Side-chain preferences of a minibinder against a Rhizobium SRPBCC domain-containing protein

A lone tryptophan, carried on a strand, distinguished the binding site on this SRPBCC domain-containing protein from Rhizobium. The rest of the site consisted mostly of loops and a helical surface that mixed methionines and alanines with charged residues. All structures were model-generated, and all effects on binding were predicted from them rather than measured.

Target sequence: MTRISERMSAIAFDRSFKHPLEKVFAAFSQENKKAQWFTGSVDARVQERKVDCRTGGSEILDLRWASGTVTRFEARYHRVEEGARIVYSYDLFIDGALFSTSLADVAFKSDEQGTLVSFAETTAYFTDTDLGNMTDSRLHGTKAQYDMLAMLLDGKPVASQIDDCH

Starting binder, 78 residues: MVEKAAEFLLKLREVVKEIMEKGNSDGVGKIVDEMYDAVKKGEISKDLIIYFRKALARILKKYDKEKYEKYKDILLSQ

A model of the two together, with the target as the first chain:
Amino acid sequence: MTRISERMSAIAFDRSFKHPLEKVFAAFSQENKKAQWFTGSVDARVQERKVDCRTGGSEILDLRWASGTVTRFEARYHRVEEGARIVYSYDLFIDGALFSTSLADVAFKSDEQGTLVSFAETTAYFTDTDLGNMTDSRLHGTKAQYDMLAMLLDGKPVASQIDDCH
Amino acid sequence: MVEKAAEFLLKLREVVKEIMEKGNSDGVGKIVDEMYDAVKKGEISKDLIIYFRKALARILKKYDKEKYEKYKDILLSQ
């Protein structure tokens, strides 16, 4: 029997952005902005997207990867406190099979350099794969997405803009 | 750092497009070298490089197994 600590993970980090809180928060709460940084990699295509970032709202991101694999992110927004905090849970499906369920907490504070975002997430996995590698992969992937957010906020090209502009 | 990351994203996008659309993986060696140099110089974050390297590994695994085997240790290392 696998111990619960061996099937669950927790990740957390703080990230500062050199931009006003309202701008940073809008990048999480507005579909047209979130779509530019919370998306697949260069080898993925969006099949479905919905962002309804409000208390009681939902979010969908369905991606087809170059491998042919389909991943589906399905979220429920439990609390959205404008300019302050977003708490949501989500399921991740891989090729239609439930892979993991997560609870995420994103807090926003103004600071002297702009906006501090504090991210925390816990995840239960429904597979017997190596949880250590999955936790590291989830952490690094989330940090990379926040680097893409920094690119968006600075007005630099992101992957989805490149595809859409031709 | 953000400017260099955007430049590498555009280069990676073009390399991936050549592989997926034309089966042409000739650009892989150069971009692997450039990503290594960018991390060494601090021009791009390690999290983004890992993210880009994993994407390239997935593409090669599907479209060019020979180059996947050649580069997988570099691309999948942390």
């Amino acid at each position: 029997m696998t111990r619960i600590s061996e099937r669950m993970s927790a990740i957390a980090f703080d990230r500062s952005f050199k931009h006003p809180l309202e701008k940073v928060f809008a990048a999480f709460s507005q579909e047209n902005k979130k779509a530019q940084w919370f998306t697949g990699s260069v080898d993925a295509r969006v099949q479905e997207r919905k962002v309804d970032c409000r208390t009681g709202g939902s979010e969908i991101l369905d991606l087809r990867w170059a491998s042919g694999t389909v991943t589906r992110f399905e979220a429920r927004y439990h609390r959205v406190e404008e300019g302050a905090r977003i708490v949501y849970s989500y399921d991740l499906f891989i090729d239609g099979a439930l892979f993991s369920t997560s609870l995420a907490d994103v807090a926003f504070k103004s600071d002297e350099q702009g906006t501090l975002v504090s991210f925390a997430e816990t995840t239960a996995y429904f597979t017997d794969t190596d949880l250590g590698n999955m936790t590291d992969s989830r952490l690094h992937g989330t940090k990379a997405q926040y680097d893409m957010l920094a690119m968006l906020l600075d007005g630099k090209p992101v992957a989805s803009q490149i595809d859409d502009c031709h | 750092m953000v400017e260099k990351a955007a430049e590498f994203l555009l280069k990676l996008r073009e390399v991936v497009k050549e592989i997926m659309e034309k089966g042409n993986s000739d650009g892989v060696g150069k971009i692997v070298d450039e990503m290594y140099d960018a991390v060494k110089k601090g021009e791009i974050s390690k999290d983004l490089i890992i993210y880009f390297r994993k994407a390239l590994a997935r593409i090669l695994k599907k479209y060019d197994k020979e180059k996947y085997e050649k580069y997988k240790d570099i691309l999948l290392s942390q």

In the starting complex, binder helix 1 placed V2, E3, A6 and L9 along target M148, M151, D154 and the K156 to A159 loop. Binder helix 3 set D47, L48 and Y51 against the target helix spanning H140 to M148, while its R58 and I59 reached target D43, W65 and A66. Each variant was made from, and compared with, the best design up to that point, termed the reference.

Benchmarked against the starting design, the A6->Y/R58->H variant ranked far lower for predicted binding. In helix 1, the tyrosine kept the alanine's contact with target K156 and added target M151. In helix 3, however, the arginine had formed a salt bridge with target D43 and rested against target W65, whereas the shorter, mostly neutral histidine only grazed D43. The binder also shifted on the target. Either the lost ion pair or the added bulk could have been responsible, and neither mutation was kept.

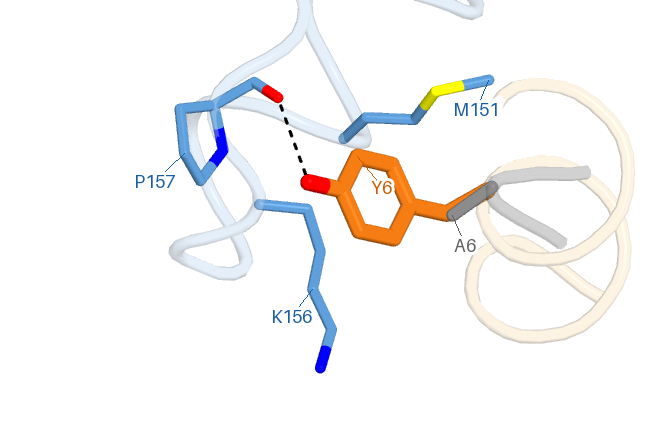
A6->Y beside target M151, K156 and P157, with the old side chain in gray, the new one in orange and target residues in blue. Dashes in these pictures mark polar contacts in a single prediction; the text goes by what most predictions agree on, which may be fewer bonds.

V2->T, when placed in the reference, favorably shifted predicted binding. The valine, at the start of helix 1, had lain against target M151 and D154. Threonine preserved both contacts, added target A150 and formed a hydrogen bond with D154. It has nearly the shape of valine but replaces one methyl with a hydroxyl, which plausibly suited a spot bordered by both a methionine and a carboxylate. Elsewhere, binder A5 met target M151, and binder Y51 gained a hydrogen bond to the backbone of target T39. This variant became the reference.

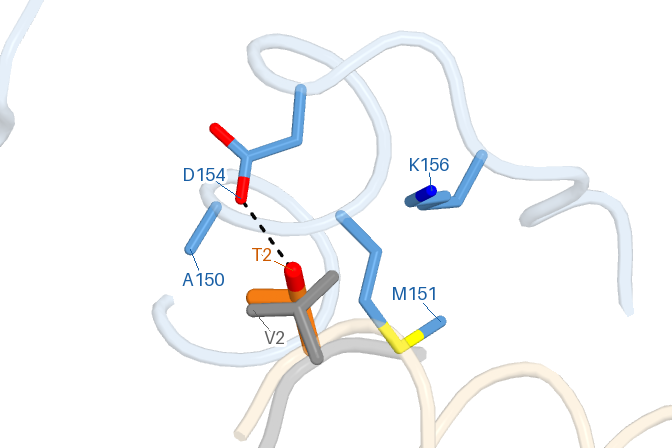
V2->T with target A150, M151, D154 and K156.

The R13->W/V16->F variant was predicted to lose much of its affinity. Further along helix 1, R13 had lightly touched target V42, A159 and S160, and V16 had packed against target I162. With both aromatic residues present, the binder could not be placed reliably. Crowding was a possible cause, but there were no dependable contacts with which to test that idea, and the pair was discarded.

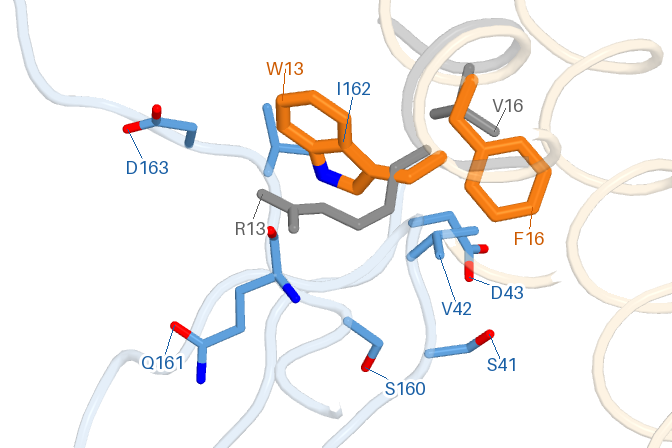
R13->W/V16->F, laid onto the earlier pose, among target residues including V42, D43, S160 and I162.

For T2->N, binding was expected to fall. Asparagine retained the hydrogen bond to target D154 and the contact with M151, but no longer packed against target A150 or D154. The bond from binder Y51 to target T39 also disappeared. A hydrogen bond alone therefore seemed insufficient at position 2, where threonine's compact, partly nonpolar shape probably mattered too. T2 was retained.

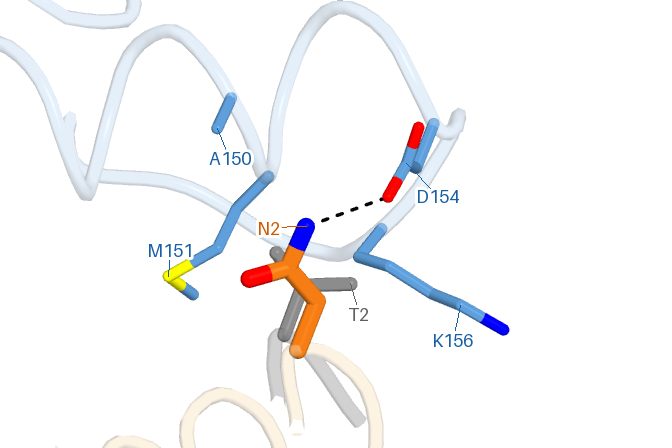
T2->N with target A150, M151, D154 and K156.

One would expect the Y63->F variant to bind about as tightly as the reference. Both rings, located in helix 3, only brushed target A66, so the tyrosine hydroxyl appeared to contribute little at this edge of the interface. The reference kept Y63.

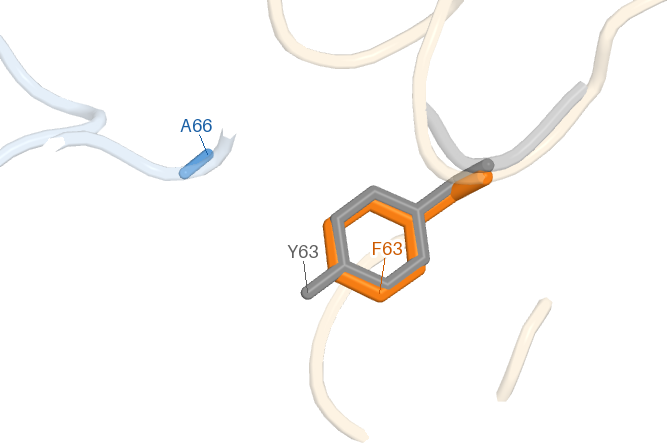
Y63->F near target A66.

Relative to the reference, A6->P/R13->S greatly weakened the predicted association. A6 had packed against target K156 and R13 had made only glancing contacts, but the variant yielded no trustworthy binding pose. Proline lacks the backbone amide hydrogen needed within a helix and may have distorted helix 1, although an effect of shortening R13 could not be excluded. Both mutations were dropped.

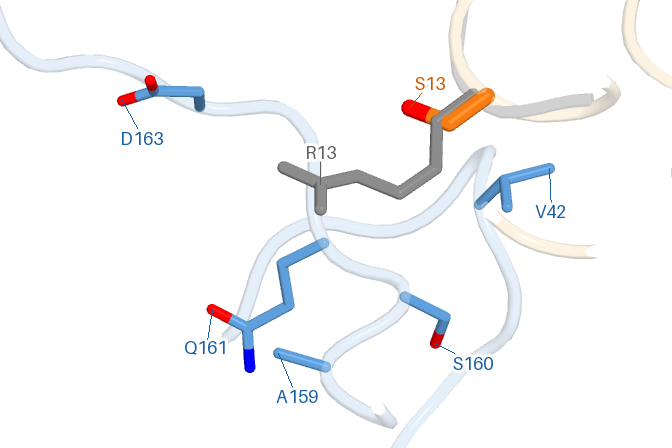
R13->S, laid onto the earlier pose, with target V42, A159, S160, Q161 and D163.

The E3->K/L48->F variant ranked far below the reference for predicted binding. E3, in helix 1, had been in slight contact with target K156, and L48, in helix 3, had packed against target D147 and M148. Neither replacement held a steady contact. The binder moved, and its T2 lost target A150, M151 and D154, while its L9, V16 and M20 met target I162, D43 and R45, respectively. Repulsion between lysines or a poorly accommodated phenyl ring might have driven the move. Neither mutation was carried forward.

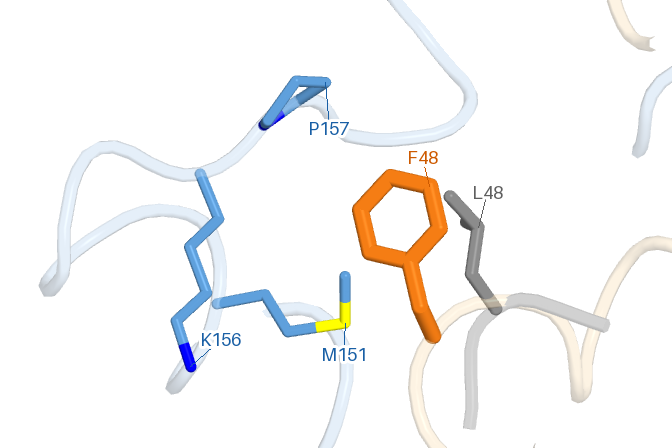
L48->F with target M151, K156 and P157, the old binder being laid onto the new pose.

Placed alone in the reference, R58->V shifted predicted binding sharply for the worse. The arginine had packed against target D43 and W65 while pairing with the D43 carboxylate, and with valine no reliable complex was obtained. A long, cationic side chain can reach an acid and lie along an indole ring at once, which valine cannot do. This single mutation pointed to R58 as an anchor and suggested that its loss had also contributed to the A6->Y/R58->H result. R58 stayed.

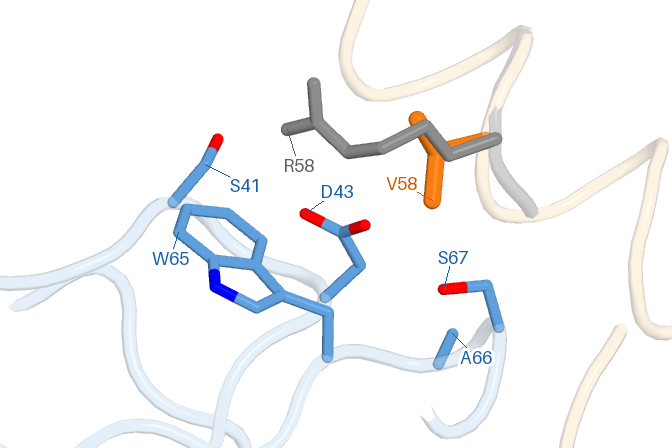
R58->V, laid onto the earlier pose, with target S41, D43, W65, A66 and S67.

The I49->S/I50->S variant gained predicted affinity. These helix 3 positions had no steady contact with the target as either isoleucine or serine. Elsewhere, binder L48 lost target M148 and binder Y51 lost its bond to target T39, so the contacts did not explain the gain. The variant became the reference, with both serines.

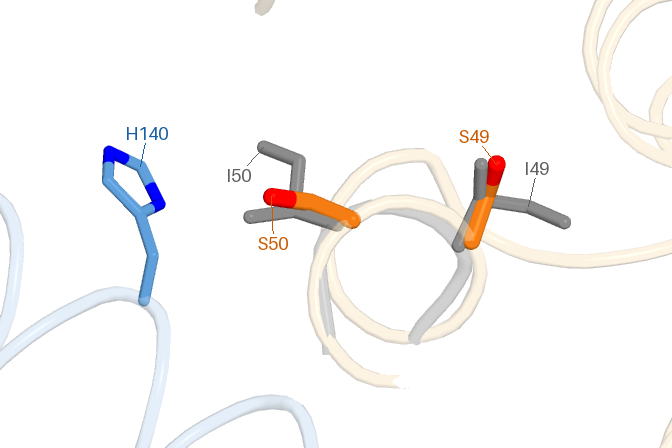
I49->S/I50->S near target H140.

For A5->V/L10->F, binding was expected to fall steeply. In helix 1, valine packed against target M151 as alanine had, while phenylalanine lost the leucine's light touch on target P157. Binder L48 gained contacts with target A144 and M148. These small changes did not account for so large an effect, which could not be assigned to either mutation. The reference was unchanged.

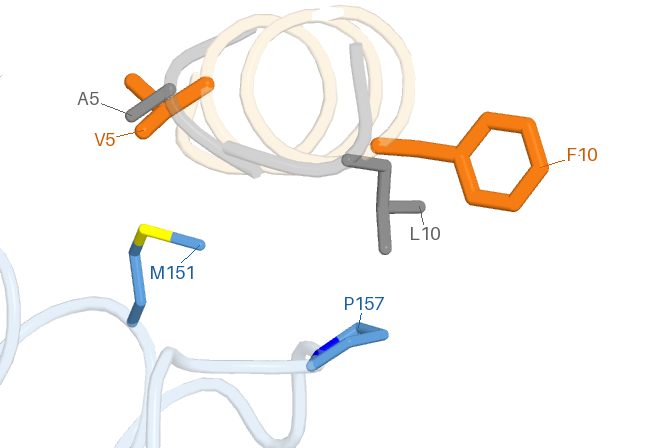
A5->V/L10->F with target M151 and P157.

One would expect the M20->R/S50->I variant to bind more tightly than the reference. Position 20, in helix 1, had no steady target contact before or after. The restored isoleucine at position 50 now packed against target H140, which the serine had not done. Nonpolar contact with the histidine ring may have helped, but the original I50 had lacked this contact, and the two mutations were not tested separately. The new reference carried T2, R20 and S49, with isoleucine back at position 50.

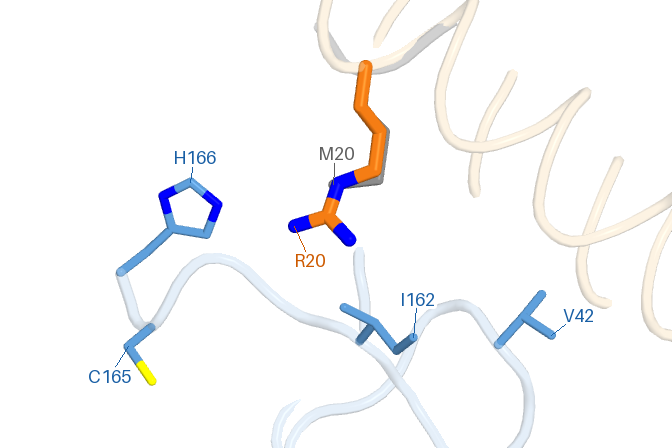
M20->R with target V42, I162, C165 and H166.

Relative to this reference, L9->V/N24->E weakened the predicted association. L9, in helix 1, had packed against target M148 and V158. The shorter valine kept V158 but exchanged M148 for target M151 and A159. Binder position 24, in a loop, made no steady contact in either form. Losing the reach to M148 was a possible cause, though not an isolated one, and the pair was not adopted.

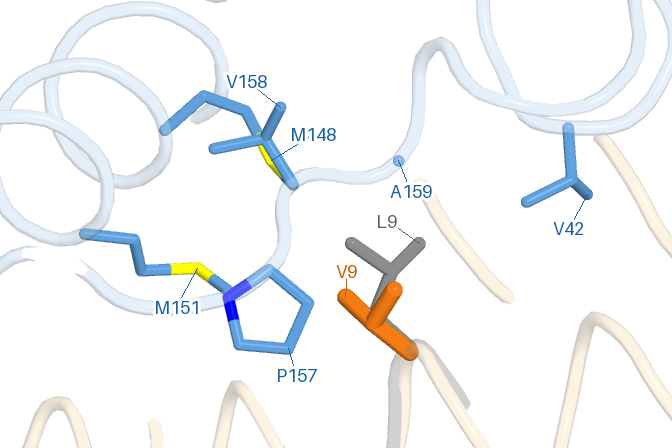
L9->V with target M148, M151, V158 and A159 among the surrounding residues.

Benchmarked against the reference, the L9->I/R13->K variant ranked lower for predicted binding. Isoleucine kept target M148 and V158 and added M151 and A159. In this reference, R13 hydrogen-bonded to the backbone of target V158 and packed against A159, whereas lysine lay against target V42 and I162 instead. The lost backbone bond or the altered shape at position 9 could have been costly. Neither mutation was kept.

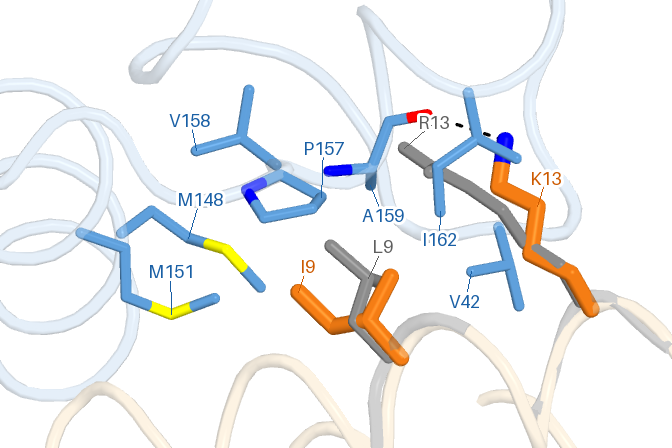
L9->I/R13->K among target residues including V42, M148, V158, A159 and I162.

L9->I on its own also shifted predicted binding unfavorably. Isoleucine again retained target M148 and V158 and added M151, so touching more residues did not mean a better fit. Like valine, it branches next to the backbone, which suits a helix less well and may have changed how the side chain sat in this hydrophobic patch. Because this mutation was unfavorable by itself, the preceding result could not be blamed specifically on R13->K. L9 was retained.

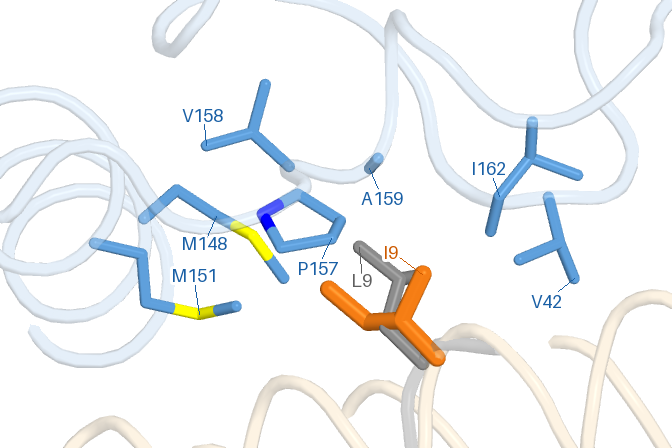
L9->I among target residues including M148, M151 and V158.

The L9->R/R20->W variant suffered a large predicted loss of affinity. Arginine at position 9 kept target M148 but lost V158. Tryptophan at position 20, where there had been no steady contact, packed against target D43, A44, R45, W65 and A66, and binder E21 gained a salt bridge with target R45. Meanwhile, binder R58 and I59 lost their packing on D43, and binder A5 lost target M151. The tryptophan may have competed with helix 3 for D43, and a charge was probably ill suited to the patch around position 9. Both mutations were discarded.

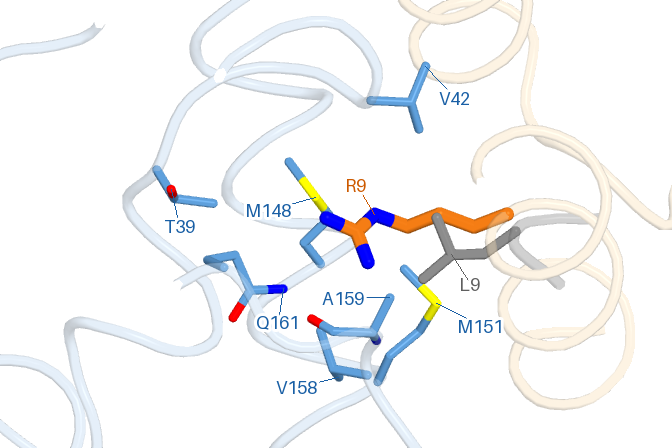
L9->R among target residues including V42, M148, M151 and V158.

The best design overall carried V2->T/M20->R/I49->S. It ranked far above the starting design for predicted binding, and its interface was modelled with confidence.

Final binder: MTEKAAEFLLKLREVVKEIREKGNSDGVGKIVDEMYDAVKKGEISKDLSIYFRKALARILKKYDKEKYEKYKDILLSQ

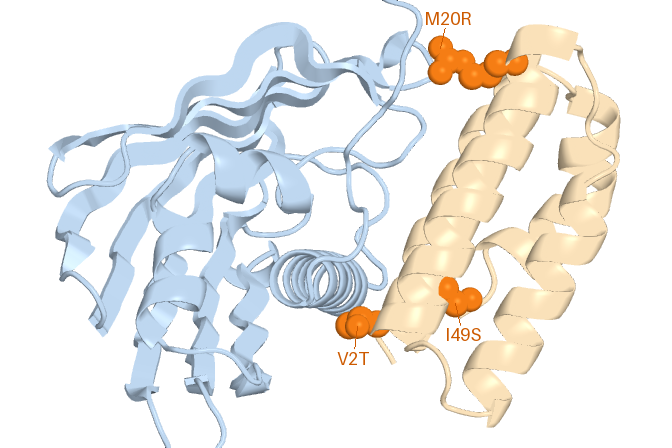
The final complex, with the target in pale blue, the binder in pale orange and side chains that differ from the start as orange spheres.

For this target, the predictions favored a binder supported by two helices, with the clearest preferences at positions 2, 9 and 58. Position 2 called for threonine, which both packed against target A150 and M151 and hydrogen-bonded to D154. Position 9 favored leucine against target M148 and V158, and position 58 favored a long, cationic arginine against target D43 and W65. With less direct evidence, the predictions supported small residues at binder positions 5 and 6, glutamate at 3 facing target K156, arginine at 13 bonding to the target V158 backbone, and isoleucine at 50 against target H140. Binder S45 and D47 supplied hydrogen bonds to target D147 and H140, respectively, but were never varied. The predictions argued against shortening R58 or putting a beta-branched residue at position 9. Although tested only in pairs, proline in helix 1, a charge at position 9, and new aromatic bulk in helix 1 or at position 48 also accompanied large predicted losses.